# Mutations in a minibinder against a Comamonadaceae SseB N-terminal domain protein

Target, an SseB protein N-terminal domain-containing protein (possibly a single domain of it): MRQPFEPLNDLERALVAALQSQIPVATFVQTLLSATVYVLTDRDSQAGGVWDHGATPMVLADAKKTPFLALFTAPERADAWSKRQTTFGFGRSTDLARLLKGMAPEQGIVINPGLPAGFEMQPATVAQLRAQVG

Starting binder, 81 residues: QSALERLKEIAEEGRPATLEEAKEIFEEMQEAQDGKWEMSDENIEKAARNFIERSRGKSLEEMIEIAEELVDFKDDAALEQ

This is the structural model for those sequences.
């Protein structure tokens, strides 16, 4: 049998390795902190980055109504979401560190929602990462 | 009250949807999908405001198309047939 998820870049290779227990999750998280990720927003925020011009990112909620900022490891991973709805139809690559600094308080992060190679971080974990970058 | 019934009322009355109505429509549509992920409350409000702007003066069929385009509804039960 073959992998249903074929990695497209170094971040995705690290994600898959962590999911397969080939590297520690902490190692993947450190890779993620220096990575560029893809985010969907409700408007084009070209020159200023995601946060600078009032763009609202796609934020998903789980059954407990806990909010999770949706991030993608490559533009291709957002296709199902961006093709299924147009409210958050603008895609942008940005540094995770920049996103962390601008995120609303008490949000988690979900990476690649709906895909086999995904990763969820609870709000408390995200708060710890935000403190690390700040 | 279903999202479709709400859309029918708005279309029959020939009036714009209120923000509250649009948010309730999208919440109903998402609940019917029974998915792991839903839009957050803030994201629902963004979708609702877009719906109000785009649905002004539209027929029922056009309103349904706009609503589906904004939040994607895979399950026809979300709008109740």
């Amino acid at each position: 049998m073959r992998q249903p998820f074929e990695p497209l870049n170094d971040l995705e290779r690290a994600l898959v390795a962590a999911l397969q227990s080939q590297i520690p999750v902490a190692t993947f998280v450190q890779t993620l902190l220096s990575a560029t990720v893809y985010v969907l927003t409700d408007r084009d925020s070209q020159a200023g980055g995601v946060w600078d011009h009032g763009a609202t990112p796609m934020v998903l909620a789980d059954a407990k109504k806990t909010p999770f900022l949706a991030l993608f490891t490559a533009p291709e991973r957002a296709d199902a979401w961006s093709k299924r709805q147009t409210t958050f139809g603008f895609g942008r690559s940005t540094d995770l560190a920049r996103l962390l600094k601008g995120m609303a308080p008490e949000q988690g992060i979900v990476i690649n929602p709906g895909l086999p190679a995904g990763f969820e971080m609870q709000p408390a974990t995200v708060a710890q990462l935000r403190a690390q970058v700040g | 009250q279903s999202a479709l019934e709400r859309l029918k009322e708005i279309a029959e009355e020939g009036r714009p949807a209120t923000l509250e109505e649009a948010k309730e429509i999208f919440e109903e549509m998402q609940e019917a999908q029974d998915g792991k992920w839903e839009m957050s409350d803030e994201n629902i409000e963004k979708a609702a405001r877009n719906f109000i702007e785009r649905s002004r003066g539209k027929s029922l069929e056009e309103m349904i198309e706009i609503a589906e385009e904004l939040v994607d509804f895979k399950d026809d039960a979300a709008l109740e047939q």

The site centres on the target strand Val59–Asp62. A binder loop runs alongside it, with Glu38 and Ser40 pairing their backbones with target Ala61 and Val59. From that loop, Trp37 rests on a patch around target Leu60, Phe68 and Val110, and Met39 meets target Gln85 and Phe88. Binder helix 3 lies against target Thr56–Val59, while helix 4 and the following loop hydrogen-bond to the target's Arg84–Thr87 stretch.

All structures, and all judgments of whether a mutation strengthens, weakens or maintains binding, are computed rather than measured. Each candidate is built on the best design so far and compared with it.

## Glu38Arg/Lys46Arg

Glu38Arg/Lys46Arg is expected to leave affinity about the same, so the starting design stays. Binder Arg38 keeps the backbone bond to target Ala61 but gives up the salt bridge to Lys65. Binder Arg46 retains lysine's salt bridge to target Asp42, hydrogen-bonds to Thr56 and reaches Phe88, though it also approaches the positive Arg43. Gains and losses may cancel, or both mutations may matter little here.

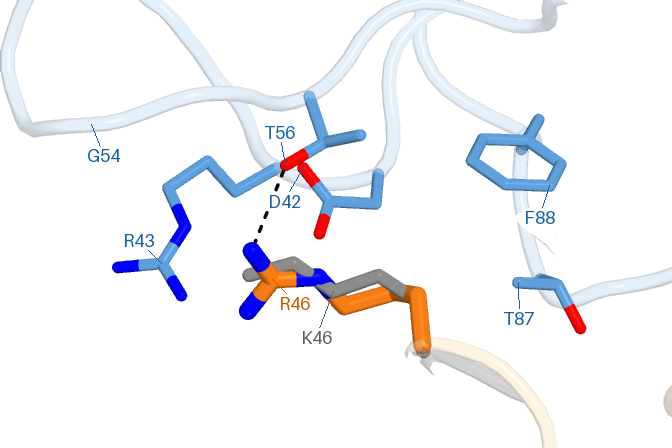
Lys46Arg, with the old side chain in gray, the new one in orange, and target residues including Asp42, Arg43, Thr56 and Phe88 in blue. Each close-up shows one of several predicted models, with close polar atoms joined by dashes; only those that persist from model to model count as bonds in the text.

## Lys46Arg/Asp72Gly/Asp75Glu

This combination is expected to enhance affinity, and all three mutations are carried forward. Arg46, on binder helix 3, again engages target Asp42, Thr56 and Phe88, which suits a broad guanidinium group able to both bond and pack. In the binder's C-terminal loop, Gly72 keeps the backbone bond to target Arg84, and position 75 has no lasting contact before or after. Binder Gln33 also gains a hydrogen bond to target Arg84. No single mutation can be credited.

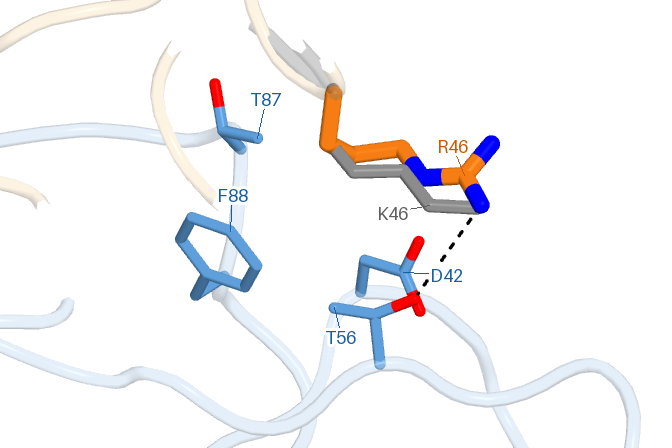
Lys46Arg with target Asp42, Thr56, Thr87 and Phe88.

## Asn43Leu

Asn43Leu is expected to reduce affinity sharply and is dropped. On binder helix 3, asparagine hydrogen-bonds to the backbone of target Pro57 and Val59 while nestling against Met58 and Phe88. Leucine is similar in size but lacks the amide, so it probably leaves those backbone groups unsatisfied. The mutant cannot be reliably placed on the target.

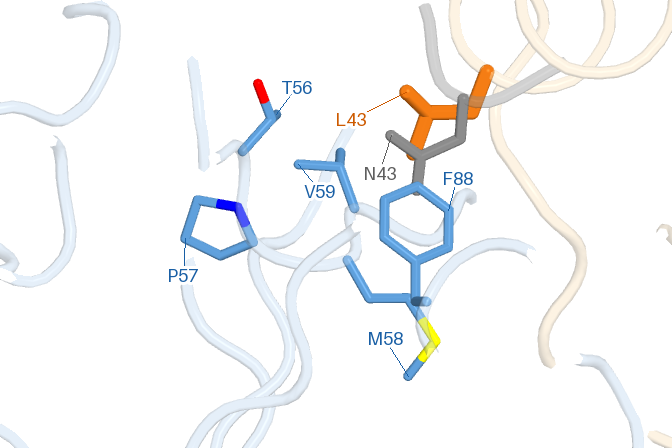
Asn43Leu with target Pro57, Met58, Val59 and Phe88.

## Glu38Thr/Ser40Lys

Together, these mutations are expected to reduce affinity greatly, and neither is kept. Both binder positions pair with the target strand, at Ala61 and Val59. A long, positive lysine may fit poorly where serine sat, but the modelled complex is too uncertain to show new contacts, and either mutation could contribute.

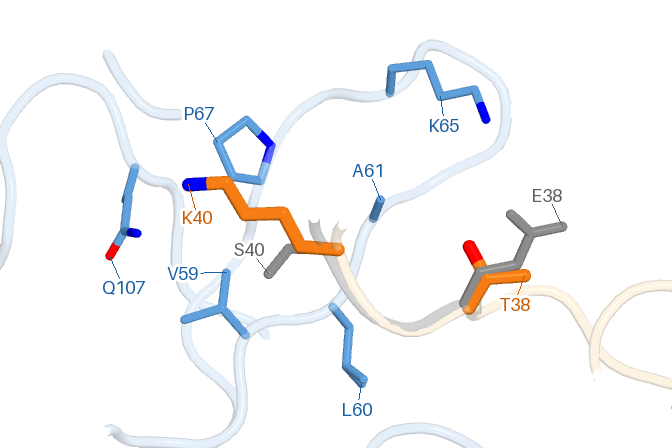
Ser40Lys and Glu38Thr with target Val59, Leu60, Ala61 and Lys65.

## Glu38Arg

On its own, Glu38Arg is expected to enhance affinity, and it joins the best design so far. This binder loop position keeps its backbone bond to target Ala61 and loses its salt bridge to Lys65, so the contacts do not explain the gain. The earlier pairing of Arg38 with Arg46 is neutral without Gly72 and Glu75, suggesting that the benefit may depend on the background.

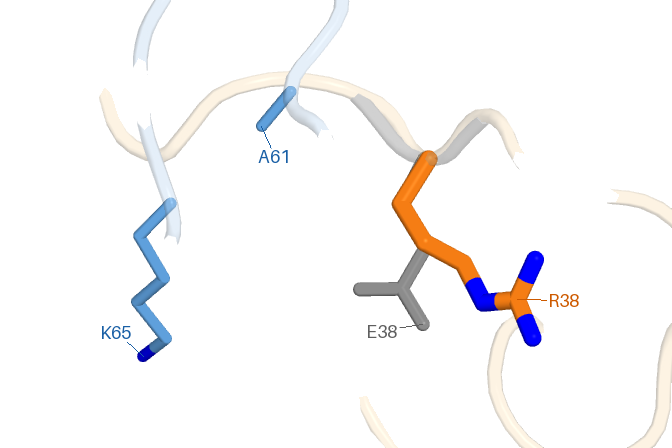
Glu38Arg with target Ala61 and Lys65.

## Ser40Glu/Asn50Asp/Leu70Glu

This candidate is expected to reduce affinity and is set aside. Binder Glu40 preserves backbone pairing with target Val59 and extends to Leu60 and Pro67, but loses serine's side-chain bond to the Val59 backbone. Binder Asp50 loses a faint contact with target Thr87, while binder Glu70 adds a hydrogen bond to that threonine. The missing serine hydroxyl is a plausible cause, although the added negative charges could also matter.

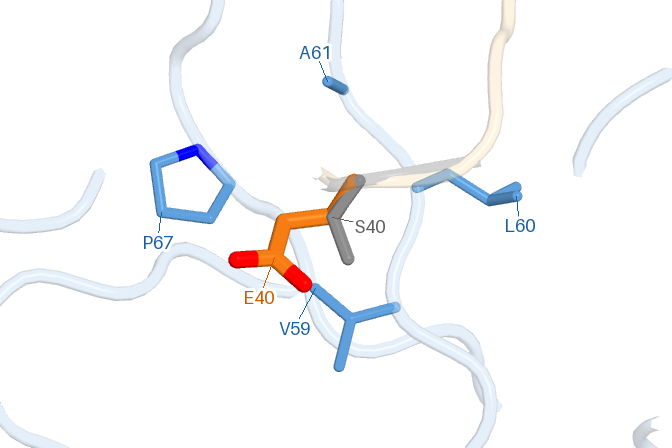
Ser40Glu with target Val59, Leu60, Ala61 and Pro67.

## Lys36Tyr/Ser40Trp/Gly72Glu

These three loop mutations are expected to reduce affinity severely and are discarded. Binder Tyr36 trades the salt bridge to target Glu120 for packing against Asp62. Binder Trp40 reaches target Pro67 but, like glutamate, lacks serine's side-chain bond to Val59. Binder Glu72 leans on target Arg84. The added packing apparently fails to replace the lost polar interactions.

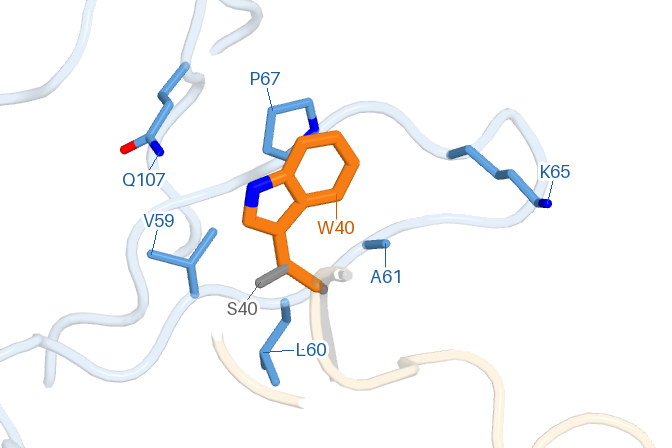
Ser40Trp with target Val59, Leu60, Lys65 and Pro67.

## Gln33Ser/Phe73Leu

Gln33Ser/Phe73Leu is expected to reduce affinity and is not retained. Binder Ser33 loses glutamine's hydrogen bond to target Arg84, presumably because it is too short. Binder position 73 only grazes that arginine with either side chain. Binder Trp37 also loses contact with target Trp81 and Pro113, and binder Met39 with target Gln85, hinting at a shift in the central loop.

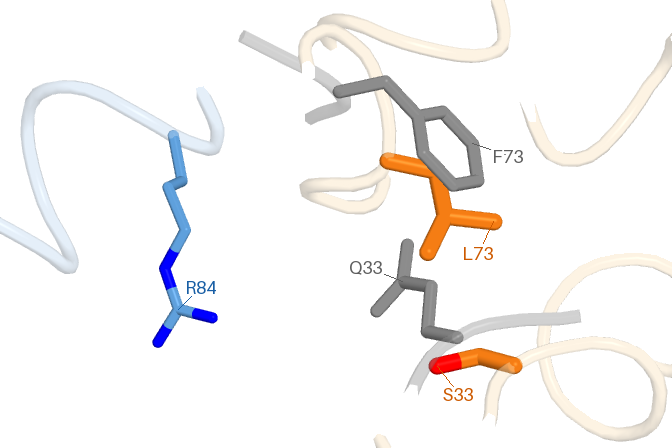
Phe73Leu and Gln33Ser with target Arg84.

## Glu68Asp/Glu69Gln

With Glu68Asp/Glu69Gln, affinity is expected to stay about level, and the pair is not adopted. On binder helix 4, position 68 remains at the fringe of target Arg84. Binder position 69 bonds to target Thr86 through its backbone, which glutamine supplies as well as glutamate does.

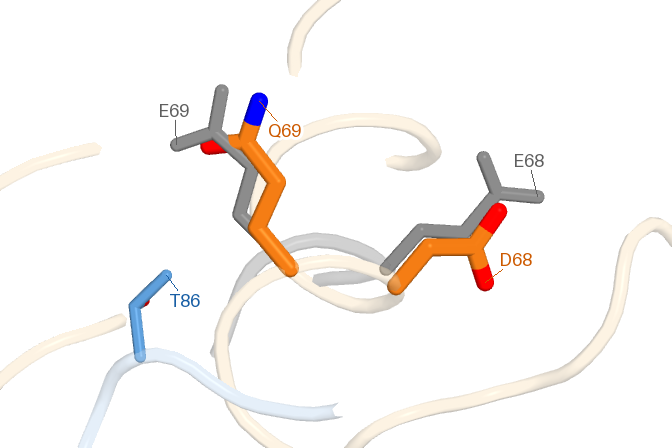
Glu69Gln and Glu68Asp with target Thr86.

## Gly72Glu

Gly72Glu is expected to reduce affinity, so glycine stays. Either residue only brushes target Arg84 and Gln85, but binder Met39 loses its packing against Gln85. Glycine may permit a loop shape that acidic side chains disfavor. That would fit both the earlier gain with Asp72Gly and the loss in the other Glu72 candidate.

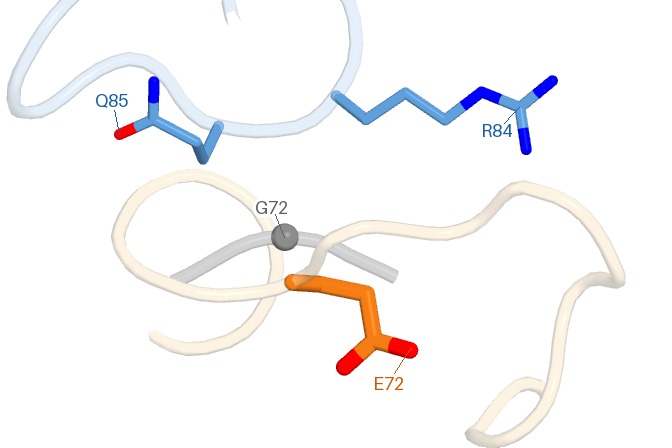
Gly72Glu with target Arg84 and Gln85.

## Trp37Arg

Trp37Arg is expected to reduce affinity greatly and is dropped. The binder's tryptophan spreads over target Leu60, Ala61, Asp62, Phe68, Trp81, Val110, Pro113 and Glu120. Arginine packs only against Leu60 and Val110. It forms a salt bridge to target Glu120, but binder Lys36 loses its own. This largely nonpolar patch seems to need a broad ring.

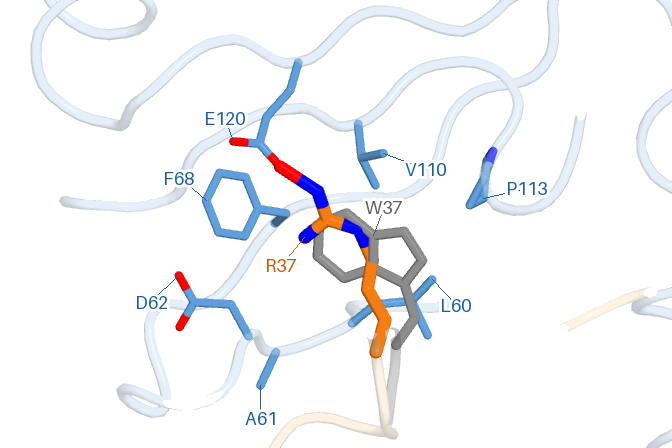
Trp37Arg with target Leu60, Phe68, Val110 and Glu120.

## Gln33Glu/Trp37Phe/Arg46Lys

This set is expected to reduce affinity by a wide margin and goes no further. Binder Phe37 is aromatic but smaller than tryptophan, and no longer reaches target Ala61, Trp81 or Pro113. Binder Glu33 loses the bond to target Arg84 despite its complementary charge. Binder Lys46 keeps the salt bridge to target Asp42 without the hydrogen bond to Thr56. Any of these losses may contribute.

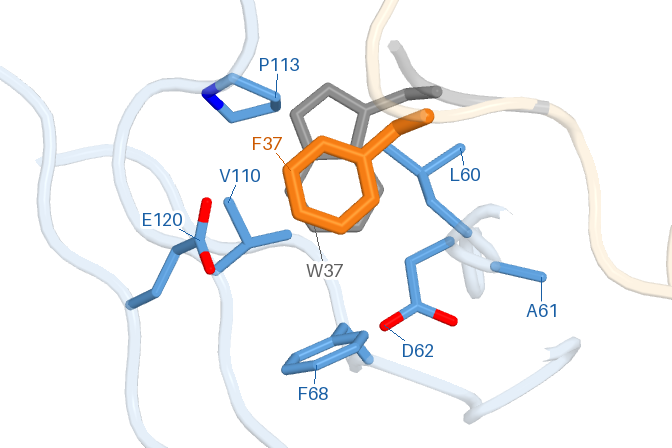
Trp37Phe with target Leu60, Phe68, Val110 and Pro113.

## Lys36His/Met39Ala

Lys36His/Met39Ala is expected to reduce affinity steeply, and neither mutation is kept. Histidine, shorter and mostly uncharged, loses the binder's salt bridge to target Glu120. Alanine cannot span the distance to target Gln85 and Phe88 as methionine does. The binder loop thus loses contacts on both sides of Trp37, though their separate costs are unknown.

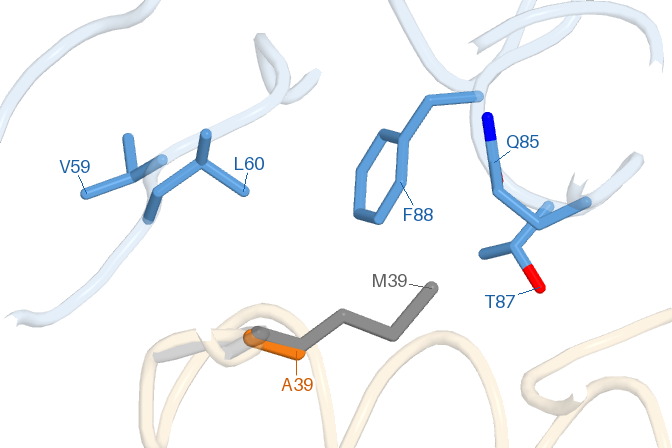
Met39Ala with target Val59, Gln85 and Phe88.

## Arg38Glu/Ala47Gly

This pair is expected to reduce affinity strongly and is set aside. Binder Glu38 recovers the salt bridge to target Lys65, yet undoes a mutation that is favorable on its own. Binder Gly47 lacks the methyl group that sits against target Thr87, and it may also loosen helix 3. Binder Trp37 loses contact with target Trp81 as well.

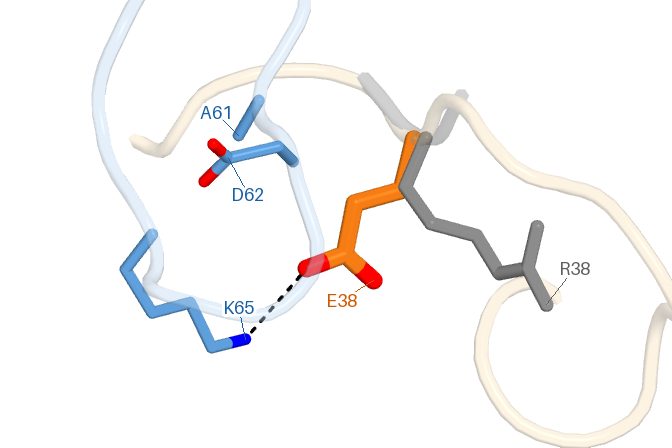
Arg38Glu with target Ala61, Asp62 and Lys65.

## Glu68Lys

Glu68Lys is expected to leave affinity essentially unchanged and is not carried forward. This binder helix 4 position only skims target Arg84 as glutamate, aspartate or lysine, which probably explains why even a charge reversal is tolerated.

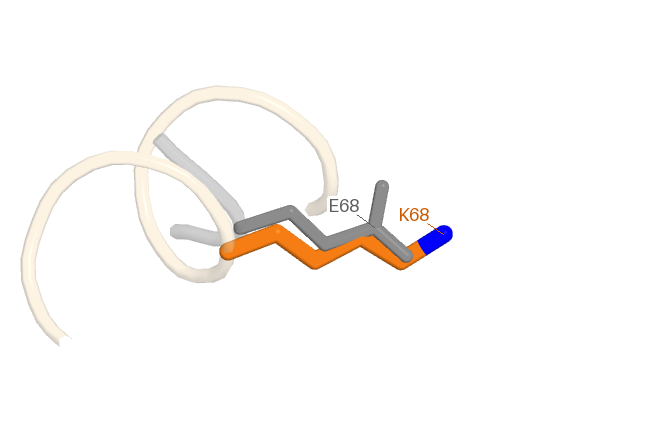
Glu68Lys, with no target residue near enough to draw.

## Asn50Leu/Ile64Lys

Asn50Leu/Ile64Lys is expected to enhance affinity and becomes the best design so far. Binder position 50 stays in marginal contact with target Thr87, and binder position 64 has no persistent target contact, so the interface offers no clear explanation. Leucine and lysine generally favor helices more than the residues they replace, and might steady helices 3 and 4.

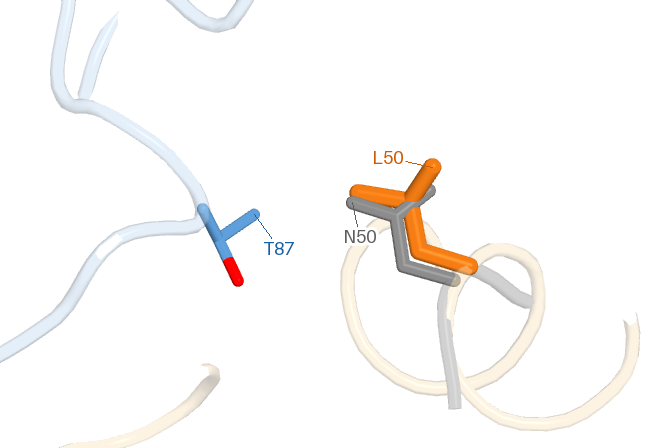
Asn50Leu with target Thr87.

## Arg6Leu

Affinity is expected to remain similar with Arg6Leu, so arginine stays. The position lies on binder helix 1, where neither side chain holds a contact with the target.

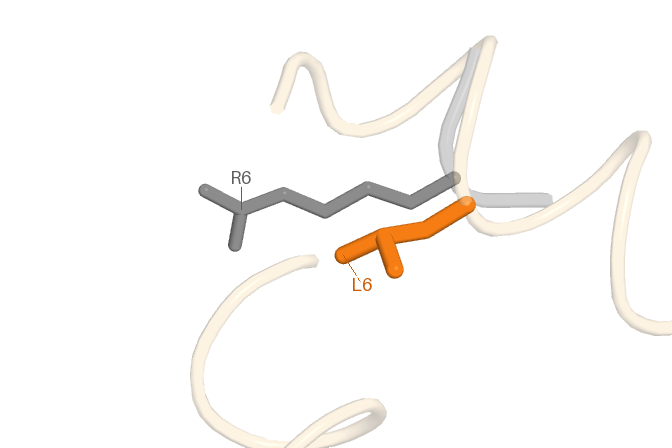
Arg6Leu, with no target residue close enough to show.

## Lys8Glu/Ser55Ala

Lys8Glu/Ser55Ala is expected to make little difference to affinity and is not adopted. These positions, on binder helices 1 and 3, lie outside the interface before and after mutation.

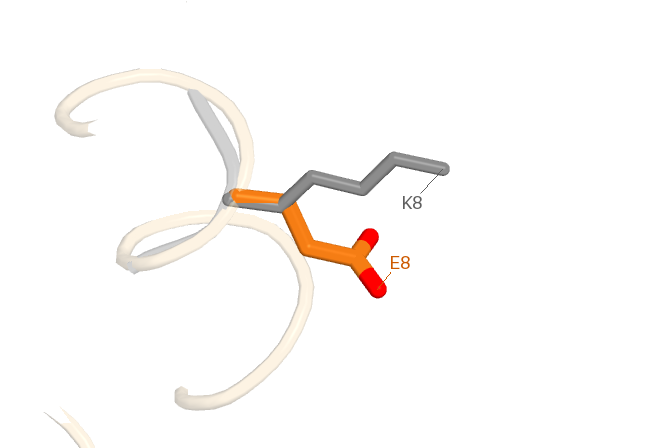
Lys8Glu, with no target residue within drawing range.

## The resulting design

The best design overall: QSALERLKEIAEEGRPATLEEAKEIFEEMQEAQDGKWRMSDENIERAARLFIERSRGKSLEEMKEIAEELVGFKEDAALEQ

It carries Glu38Arg/Lys46Arg/Asn50Leu/Ile64Lys/Asp72Gly/Asp75Glu. Together these are expected to enhance affinity greatly over the start, and the interface is predicted with confidence.

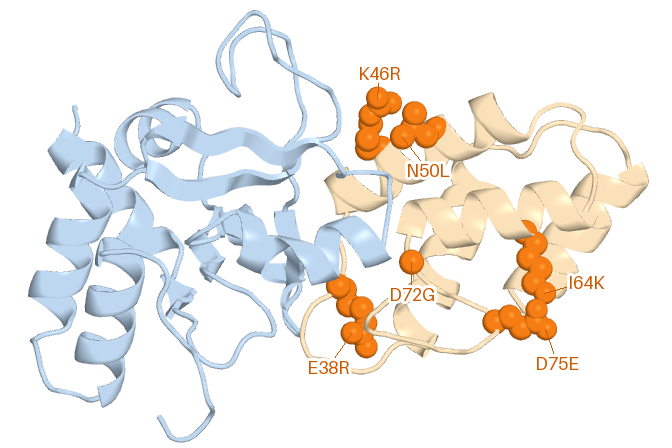
The whole final complex, with the target in pale blue, the binder in pale orange and side chains that differ from the start as orange spheres.

## What this target wants from a binder

The predictions favor a loop that pairs its backbone with target Val59 and Ala61 and lays a tryptophan, at binder position 37, on the patch around target Leu60, Phe68 and Val110. They also favor an amide at binder position 43 to bond with the target backbone. Single mutations support both side-chain choices.

Combined mutations suggest further preferences in the binder: Lys36 for target Glu120, a long nonpolar Met39 for target Gln85 and Phe88, and the small hydroxyl of Ser40 for target Val59. Around these, binder Gln33 bonds to target Arg84, binder Arg46 pairs with target Asp42, and binder Ala47 rests on target Thr87. Binder positions 69 and 70 hold target Thr86 and Thr87 mainly through backbone bonds.

The predictions disfavor large side chains at binder position 40, replacing Trp37 or Asn43, and glutamate in place of Arg38 or Gly72. They tolerate the mutations tried at 6, 8, 55, 68 and 69. An added salt bridge is not enough to raise predicted affinity here, so the loop's packing and its hydrogen bonds to the target backbone are the first things to preserve.